We start with a 63-residue minibinder that lays two helices and its opening loop against the target, a DUF6869 domain-containing protein from Gammaproteobacteria.

Here is the target: MENNSYKIKTDELSKEWIEAYTNEESNDVDLHWAIEYVIELAYKSNYDELWKFIKHTYQQDILQKIISILAAGPMEDLLLKAGEQYIDDIKELARKYPKFNYLLGGVWQNYISADVWMRVLKARNEAW

And the starting binder: QVEQAPNTLYGRLVRRIAEDDLSRDEMKILYEIRQRLRLLRFETGEPVTEEEADRIVREVRAR

Computed backbone of the complex, before any changes:
């Protein structure tokens, strides 16, 4: 019901987010709305939408710079705030898809719980 | 190495996200810090030192 007024299409969000970070001057003065939107997903604990965004975006044809940001921001936020909920799905994707496995290589532990972090380390092949 | 040092300036900021203790503006600043730290890691191929991370945190927050 309330989701109808807040919903954004994941593919549209992903496209705009990627474009925002691809531009030479992204992050200069104004934060692009797509970047703010993704930050808000984590800030407001909207983990289902955040996870859908991550799953769509890692599959796109994106630069290392963009993969680095996806790992450092949205992926780490999900693991930090909701890792227990998603770690089984994360392990399965990392097993099946080399590109998702690669994404996990950019994740830092910081305050990710020891249990979730151990499972991330077991799932991924290497840090980069 | 900052990646596994939760008491660094960066690590303490990340903890505040988990505790809902950051404003929206602080979240934006943290996102910029994350970008710069990952870019540094990627460009050098080496773990980011605590000193490098503290410098970047201070630089971004000083603006």
């Amino acid at each position: 019901m309330e989701n109808n007024s807040y919903k954004i299409k994941t593919d549209e969000l992903s496209k705009e987010w990627i474009e925002a970070y691809t531009n030479e001057e992204s992050n200069d003065v104004d934060l692009h709305w797509a970047i703010e939107y993704v930050i808000e997903l984590a800030y407001k604990s909207n983990y289902d939408e955040l996870w859908k965004f991550i799953k769509h975006t890692y599959q796109q044809d994106i630069l290392q710079k963009i993969i680095s940001i996806l790992a450092a921001g949205p992926m780490e936020d999900l693991l930090l705030k909701a890792g227990e909920q998603y770690i089984d799905d994360i392990k399965e994707l990392a097993r099946k898809y080399p590109k998702f496995n690669y994404l996990l290589g950019g994740v830092w532990q910081n305050y990710i719980s020891a249990d979730v972090w151990m499972r991330v380390l077991k799932a991924r092949n290497e840090a980069w | 190495q900052v990646e596994q040092a939760p008491n660094t300036l960066y690590g303490r900021l990340v903890r505040r996200i988990a505790e809902d203790d950051l404003s929206r503006d602080e979240m934006k600043i943290l996102y910029e810090i994350r970008q710069r730290l990952r870019l540094l890691r990627f460009e050098t191929g080496e773990p980011v030192t605590e000193e490098e991370a503290d410098r970047i945190v201070r630089e971004v927050r000083a603006r």

All the structures and binding effects here are computed, and none is measured.

The binder's second helix makes much of the contact: Y31 lies against target I39, G73 and P74, while R34 and R38 form salt bridges with target D77 and E76. The first helix meets target L80 and K81, and the opening loop follows target W108 to Y111. In each round, a script changes the parent, the best binder so far.

Round one makes the changes Q4→N/R24→Y, and the predicted hold on the target is much tighter. Arginine formed salt bridges with target E36 and E40; tyrosine instead lies across I39, E40 and Y43 and hydrogen-bonds to the E36 backbone. This partly hydrophobic patch may suit a ring, but binder N4 also gains a hydrogen bond to target Q109, so we cannot divide the credit. Both changes carry forward.

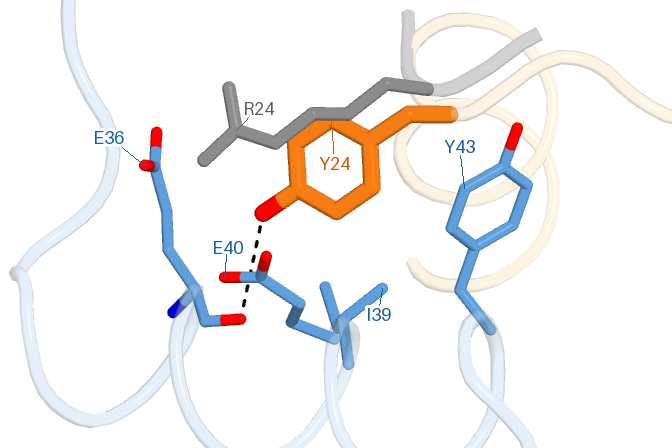
R24→Y beside target E36, I39, E40 and Y43, with the old side chain gray, the new one orange and target residues blue. In every panel, a dashed line is a polar contact in that particular model; the description keeps to bonds found in a majority of the models.

In round two, I17→V/E32→Q appears beneficial to modelled binding. The smaller valine stays against target L80 and K81 but leaves D77. Position 32, previously without a steady partner, now grazes target D28. These small shifts don't clearly explain the gain, but this becomes the parent.

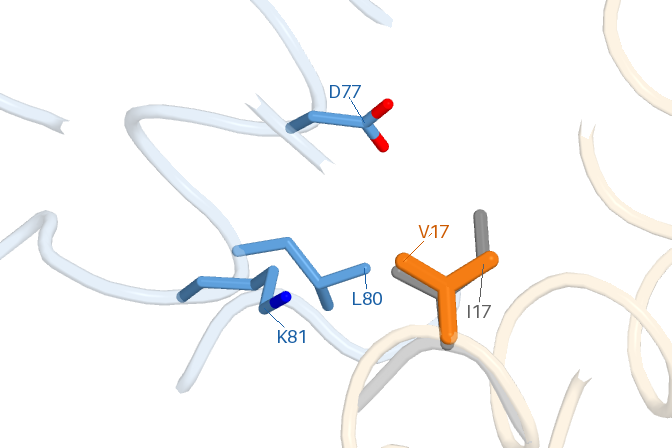
I17→V beside target D77, L80 and K81.

Round three gives us mutant V14→L/F42→L, with predicted binding diminished. Binder position 14 loses target L80, and position 42 trades target S68 and W128 for K65. Poorer packing at either site could be responsible, and we keep the parent.

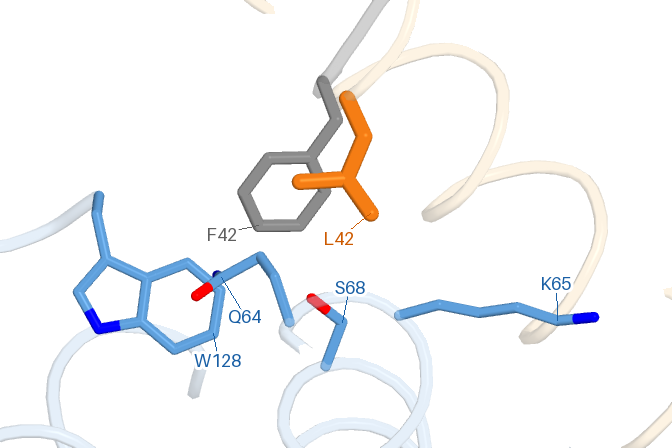
F42→L with target Q64, K65, S68 and W128.

Round four's V2→L/P6→M/Q35→Y variant is expected to bind less tightly than the parent. The tyrosine touches target Y21 and I69, as glutamine did. The binder's loop, however, loses backbone hydrogen bonds to target N110 and Y111, which may be the cost.

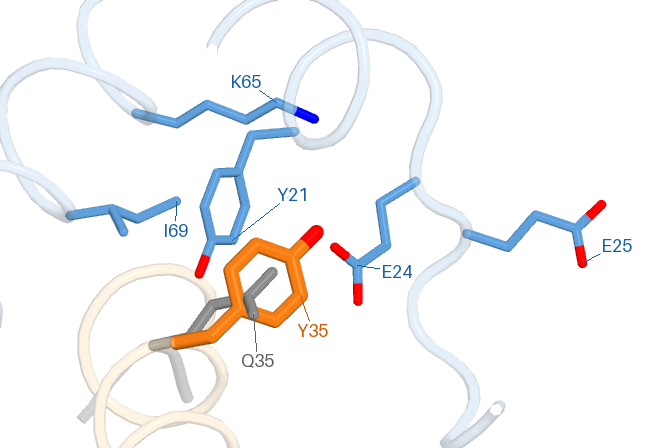
Q35→Y among target Y21, E24, K65 and I69.

Round five tries E3→W/R15→M/Y24→Q, and the computed hold is far looser. In the parent, these positions rest on target W108, Y111 and the I39 patch, respectively. The variant cannot be placed reliably on the target, so we have no new contacts to interpret.

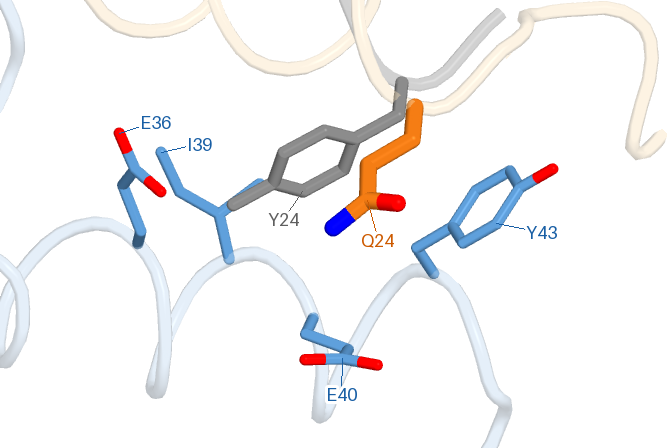
The site of Y24→Q, with target E36, I39, E40 and Y43.

In round six, A18→L/D20→N/Y31→L appears strongly detrimental to predicted binding. The parent's Y31 hydrogen-bonds to target D77 and the G73 backbone, which a leucine side chain cannot do. Binder position 20 also exchanges its salt bridge to target K81 for a hydrogen bond, while position 18 still touches target L80. Either polar loss could matter.

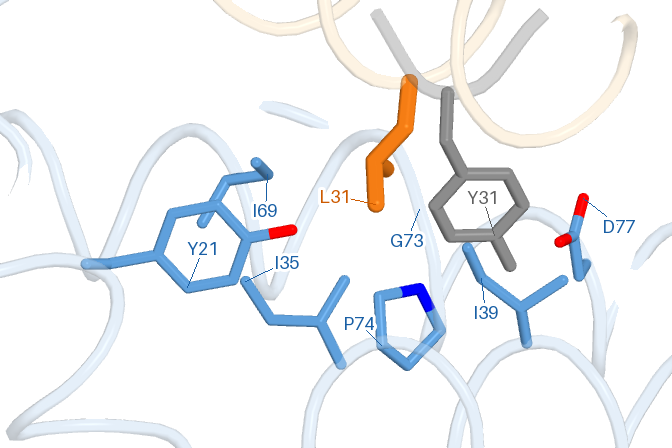
Y31→L among target I39, I69, G73 and D77.

Round seven's mutant is V2→M/E3→D/N4→Q; modelled binding is diminished. Contact with target W108 and a hydrogen bond from position 4 to target Q109 survive. But the binder's loop loses some backbone hydrogen bonds to target Q109 and N110, suggesting a poorer fit along that edge.

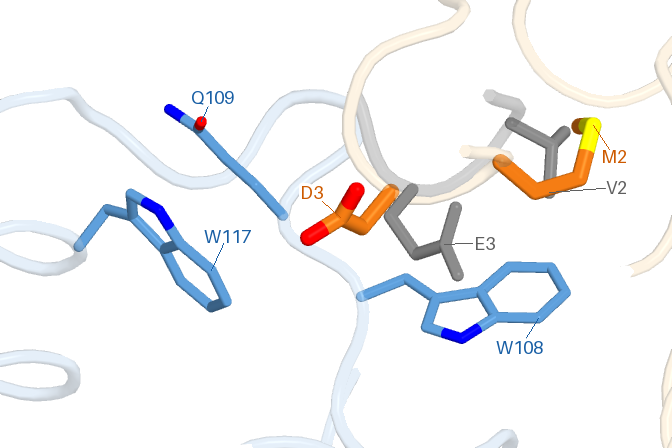
V2→M/E3→D near target W108, Q109 and W117.

The Y31→F/L37→H variant of round eight is predicted to bind far less tightly than the parent. Phenylalanine keeps a ring against target I39 and G73, but without the hydroxyl it loses the hydrogen bonds to G73 and D77. That is a plausible cause, although histidine also puts a more polar group against target W108.

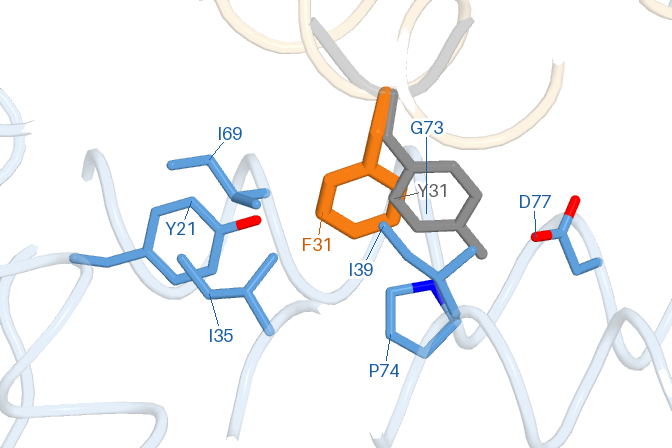
Y31→F with target I35, I39, G73, P74 and D77.

Round nine brings E3→H/Y31→R, and the predicted grip is much looser. Arginine reaches target I39 and G73 without reproducing tyrosine's hydrogen bonds, so simply carrying donors seems insufficient. Histidine stays on target W108, but the binder's loop loses bonds to target Q109, which may add to the cost.

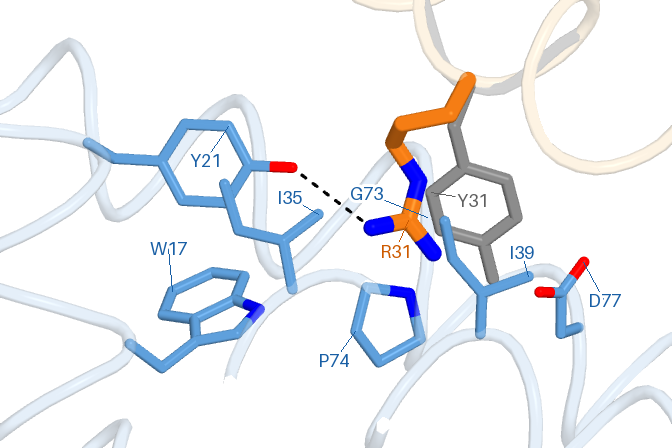
Y31→R beside target I39, G73, P74 and D77.

In round ten, V17→R/Y31→R appears detrimental to computed binding. Binder R31 retains only target I39. Binder R17 leaves target L80 and forms a salt bridge with D77, but sits close to the positive K81. The new bridge apparently cannot offset the rest, and round two's design remains the parent.

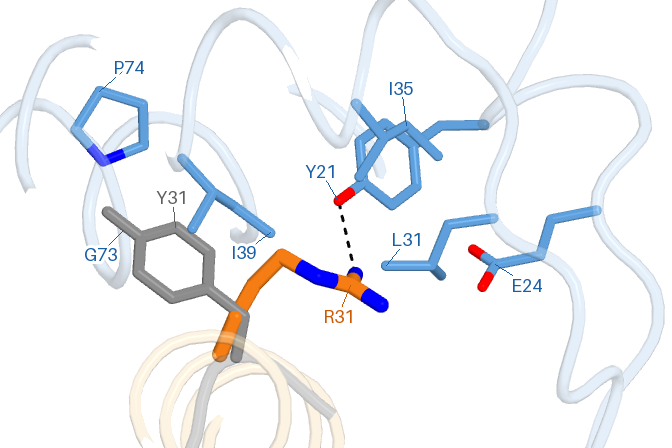
Y31→R among target Y21, I35, I39 and G73.

Round eleven's mutant is V14→L/R38→A, with predicted binding sharply diminished. Binder R38 lay against target A72 and W108, paired with E76 and hydrogen-bonded to the G106 backbone. Alanine is too short for that and touches only target S68. This looks costly, though the leucine also trades target L80 for Y111.

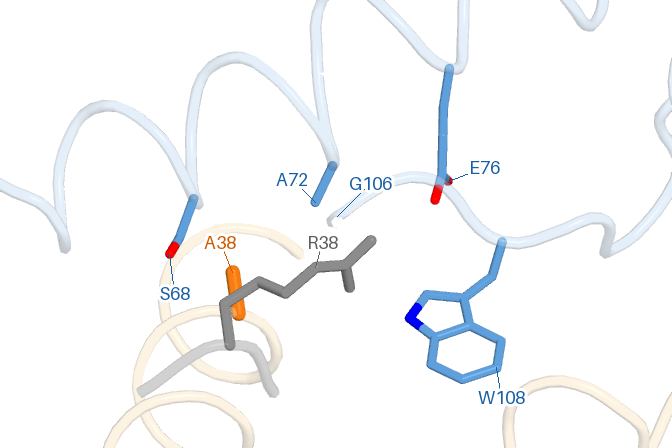
R38→A with target S68, A72, E76, G106 and W108.

Round twelve's A5→F/Q35→V variant is expected to bind about as well as the parent. Phenylalanine adds contact with target W108, and valine keeps glutamine's contacts with target Y21 and I69. The binder's loop both gains and loses hydrogen bonds, perhaps evening things out. We stay with the parent.

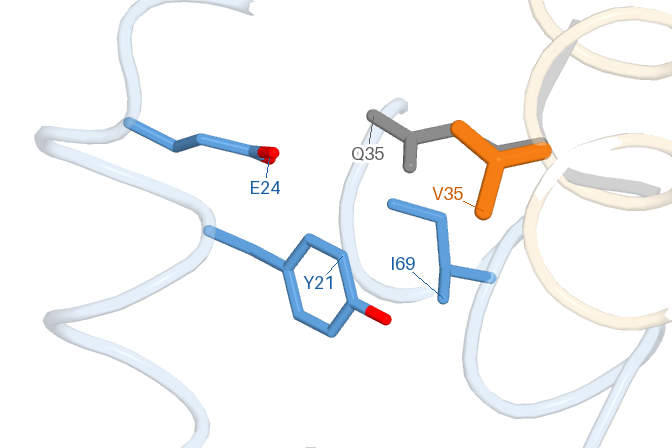
Q35→V beside target Y21, E24 and I69.

Round thirteen introduces E3→H/Y10→L/Q35→E, and the modelled hold is far looser. Binder positions 3 and 10 both leave target W108, with histidine moving to target Y111, and the new glutamate loses target I69. Fresh contacts to target D28 suggest that the whole binder has shifted, making blame hard to assign.

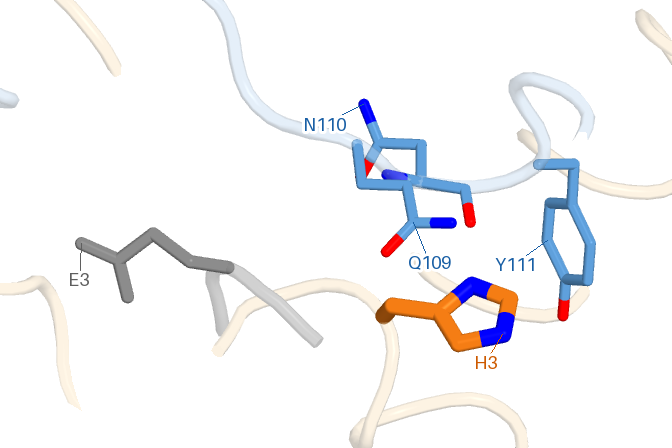
E3→H near target Q109, N110 and Y111, with the old binder overlaid on the new pose.

In round fourteen, E3→M/L22→V/K28→Q appears very detrimental to predicted binding. Neutral glutamine loses lysine's salt bridge to target E36. Methionine keeps target W108 but loses a backbone bond to N110, and position 22 only brushes target Y43, before and after. The lost charge pair and loop bonds are both suspects.

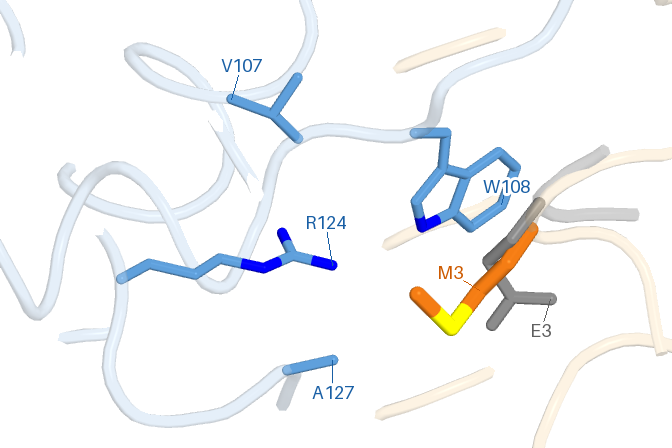
E3→M with target V107, W108, R124 and A127.

Round fifteen's mutant is E3→H/A5→F/F42→L; predicted binding is enhanced. Where glutamate rested on target W108, histidine also hydrogen-bonds to it, and phenylalanine adds packing there that alanine lacked. Leucine keeps target Q64 but gives up S68 and W128. Each change appeared earlier in a variant that brought no gain, so context seems to matter, perhaps through the two rings meeting the tryptophan together. This is our new parent.

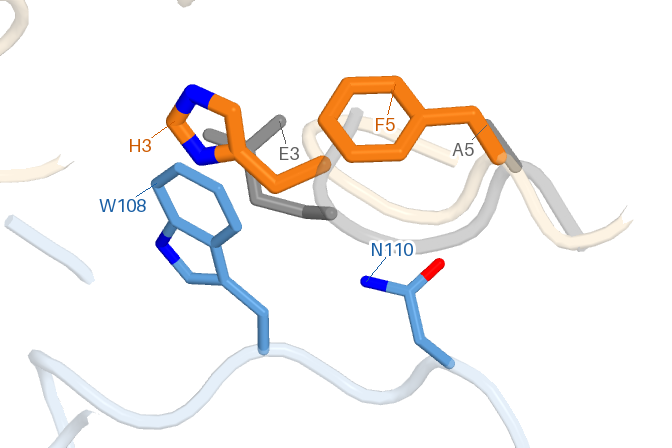
E3→H/A5→F beside target W108 and N110.

The L37→Y/L39→I variant of round sixteen is predicted to bind much less tightly than that parent. Tyrosine still meets target W108, isoleucine nearly loses target K65, and binder H3 loses its backbone bond to target N110. These modest differences don't explain so large a drop.

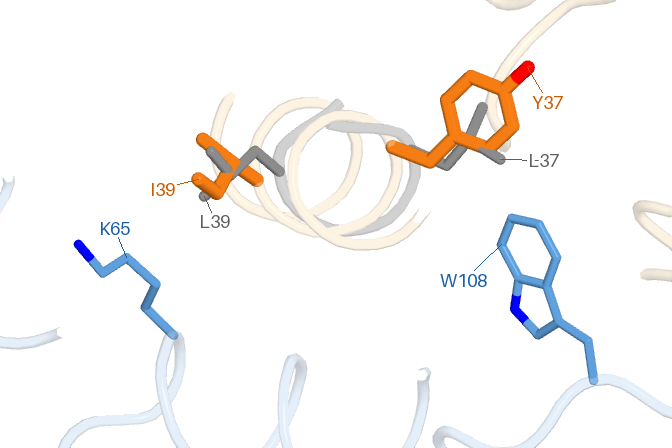
L37→Y/L39→I near target K65 and W108.

Round seventeen makes the changes P6→V/R38→M, and the computed hold is far looser. Valine preserves proline's contacts with target Y111, though nearby bonds to target N110 disappear. Methionine covers target S68, A72 and W108 as arginine did, but loses the E76 salt bridge and the G106 hydrogen bond. Together with the alanine variant, this suggests that the site needs arginine's charged tip as well as its length.

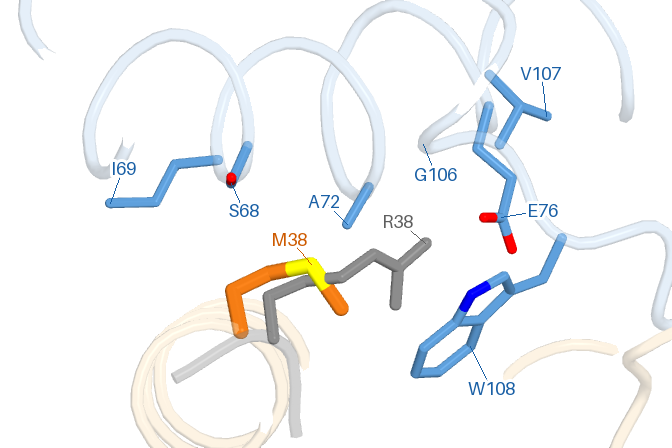
R38→M among target S68, A72, E76, G106 and W108.

The best design, then, comes from round fifteen. It carries E3→H/Q4→N/A5→F/I17→V/R24→Y/E32→Q/F42→L, has a confidently modelled interface, and is predicted to bind far better than the start.

Its sequence is: QVHNFPNTLYGRLVRRVAEDDLSYDEMKILYQIRQRLRLLRLETGEPVTEEEADRIVREVRAR

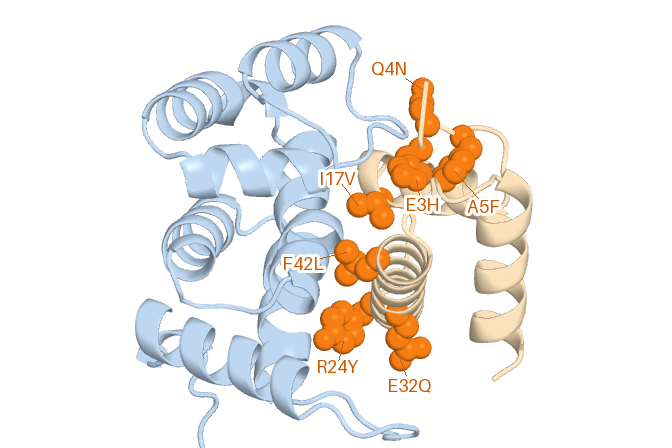
The final complex, with the target pale blue, the binder pale orange and side chains that differ from the start as orange spheres.

So what does this target want? The changes always came in groups, so lessons about single positions are inferences. On the binder's second helix, the predictions favor tyrosine at 31, bonding to target G73 and D77, and arginine at 38, reaching target E76 and G106. They also favor tyrosine at 24 on the target's I39 and Y43 patch, and lysine at 28 opposite target E36. Binder R34 pairs with target D77, though it was never varied.

In the binder's loop, they favor H3 and F5 together against target W108, with N4 and the backbone bonding along target Q109 to Y111. Elsewhere, the best binder keeps compact valines at 14 and 17 against target L80, an aspartate at 20 facing target K81, and leucine at 37 on target W108.

They argue against removing the hydroxyl at binder position 31, neutralizing positions 20, 28 or 38, or disturbing the loop's backbone bonds without gaining something in return. Above all, they favor side chains that pack closely and also supply the polar partner the target needs at that spot.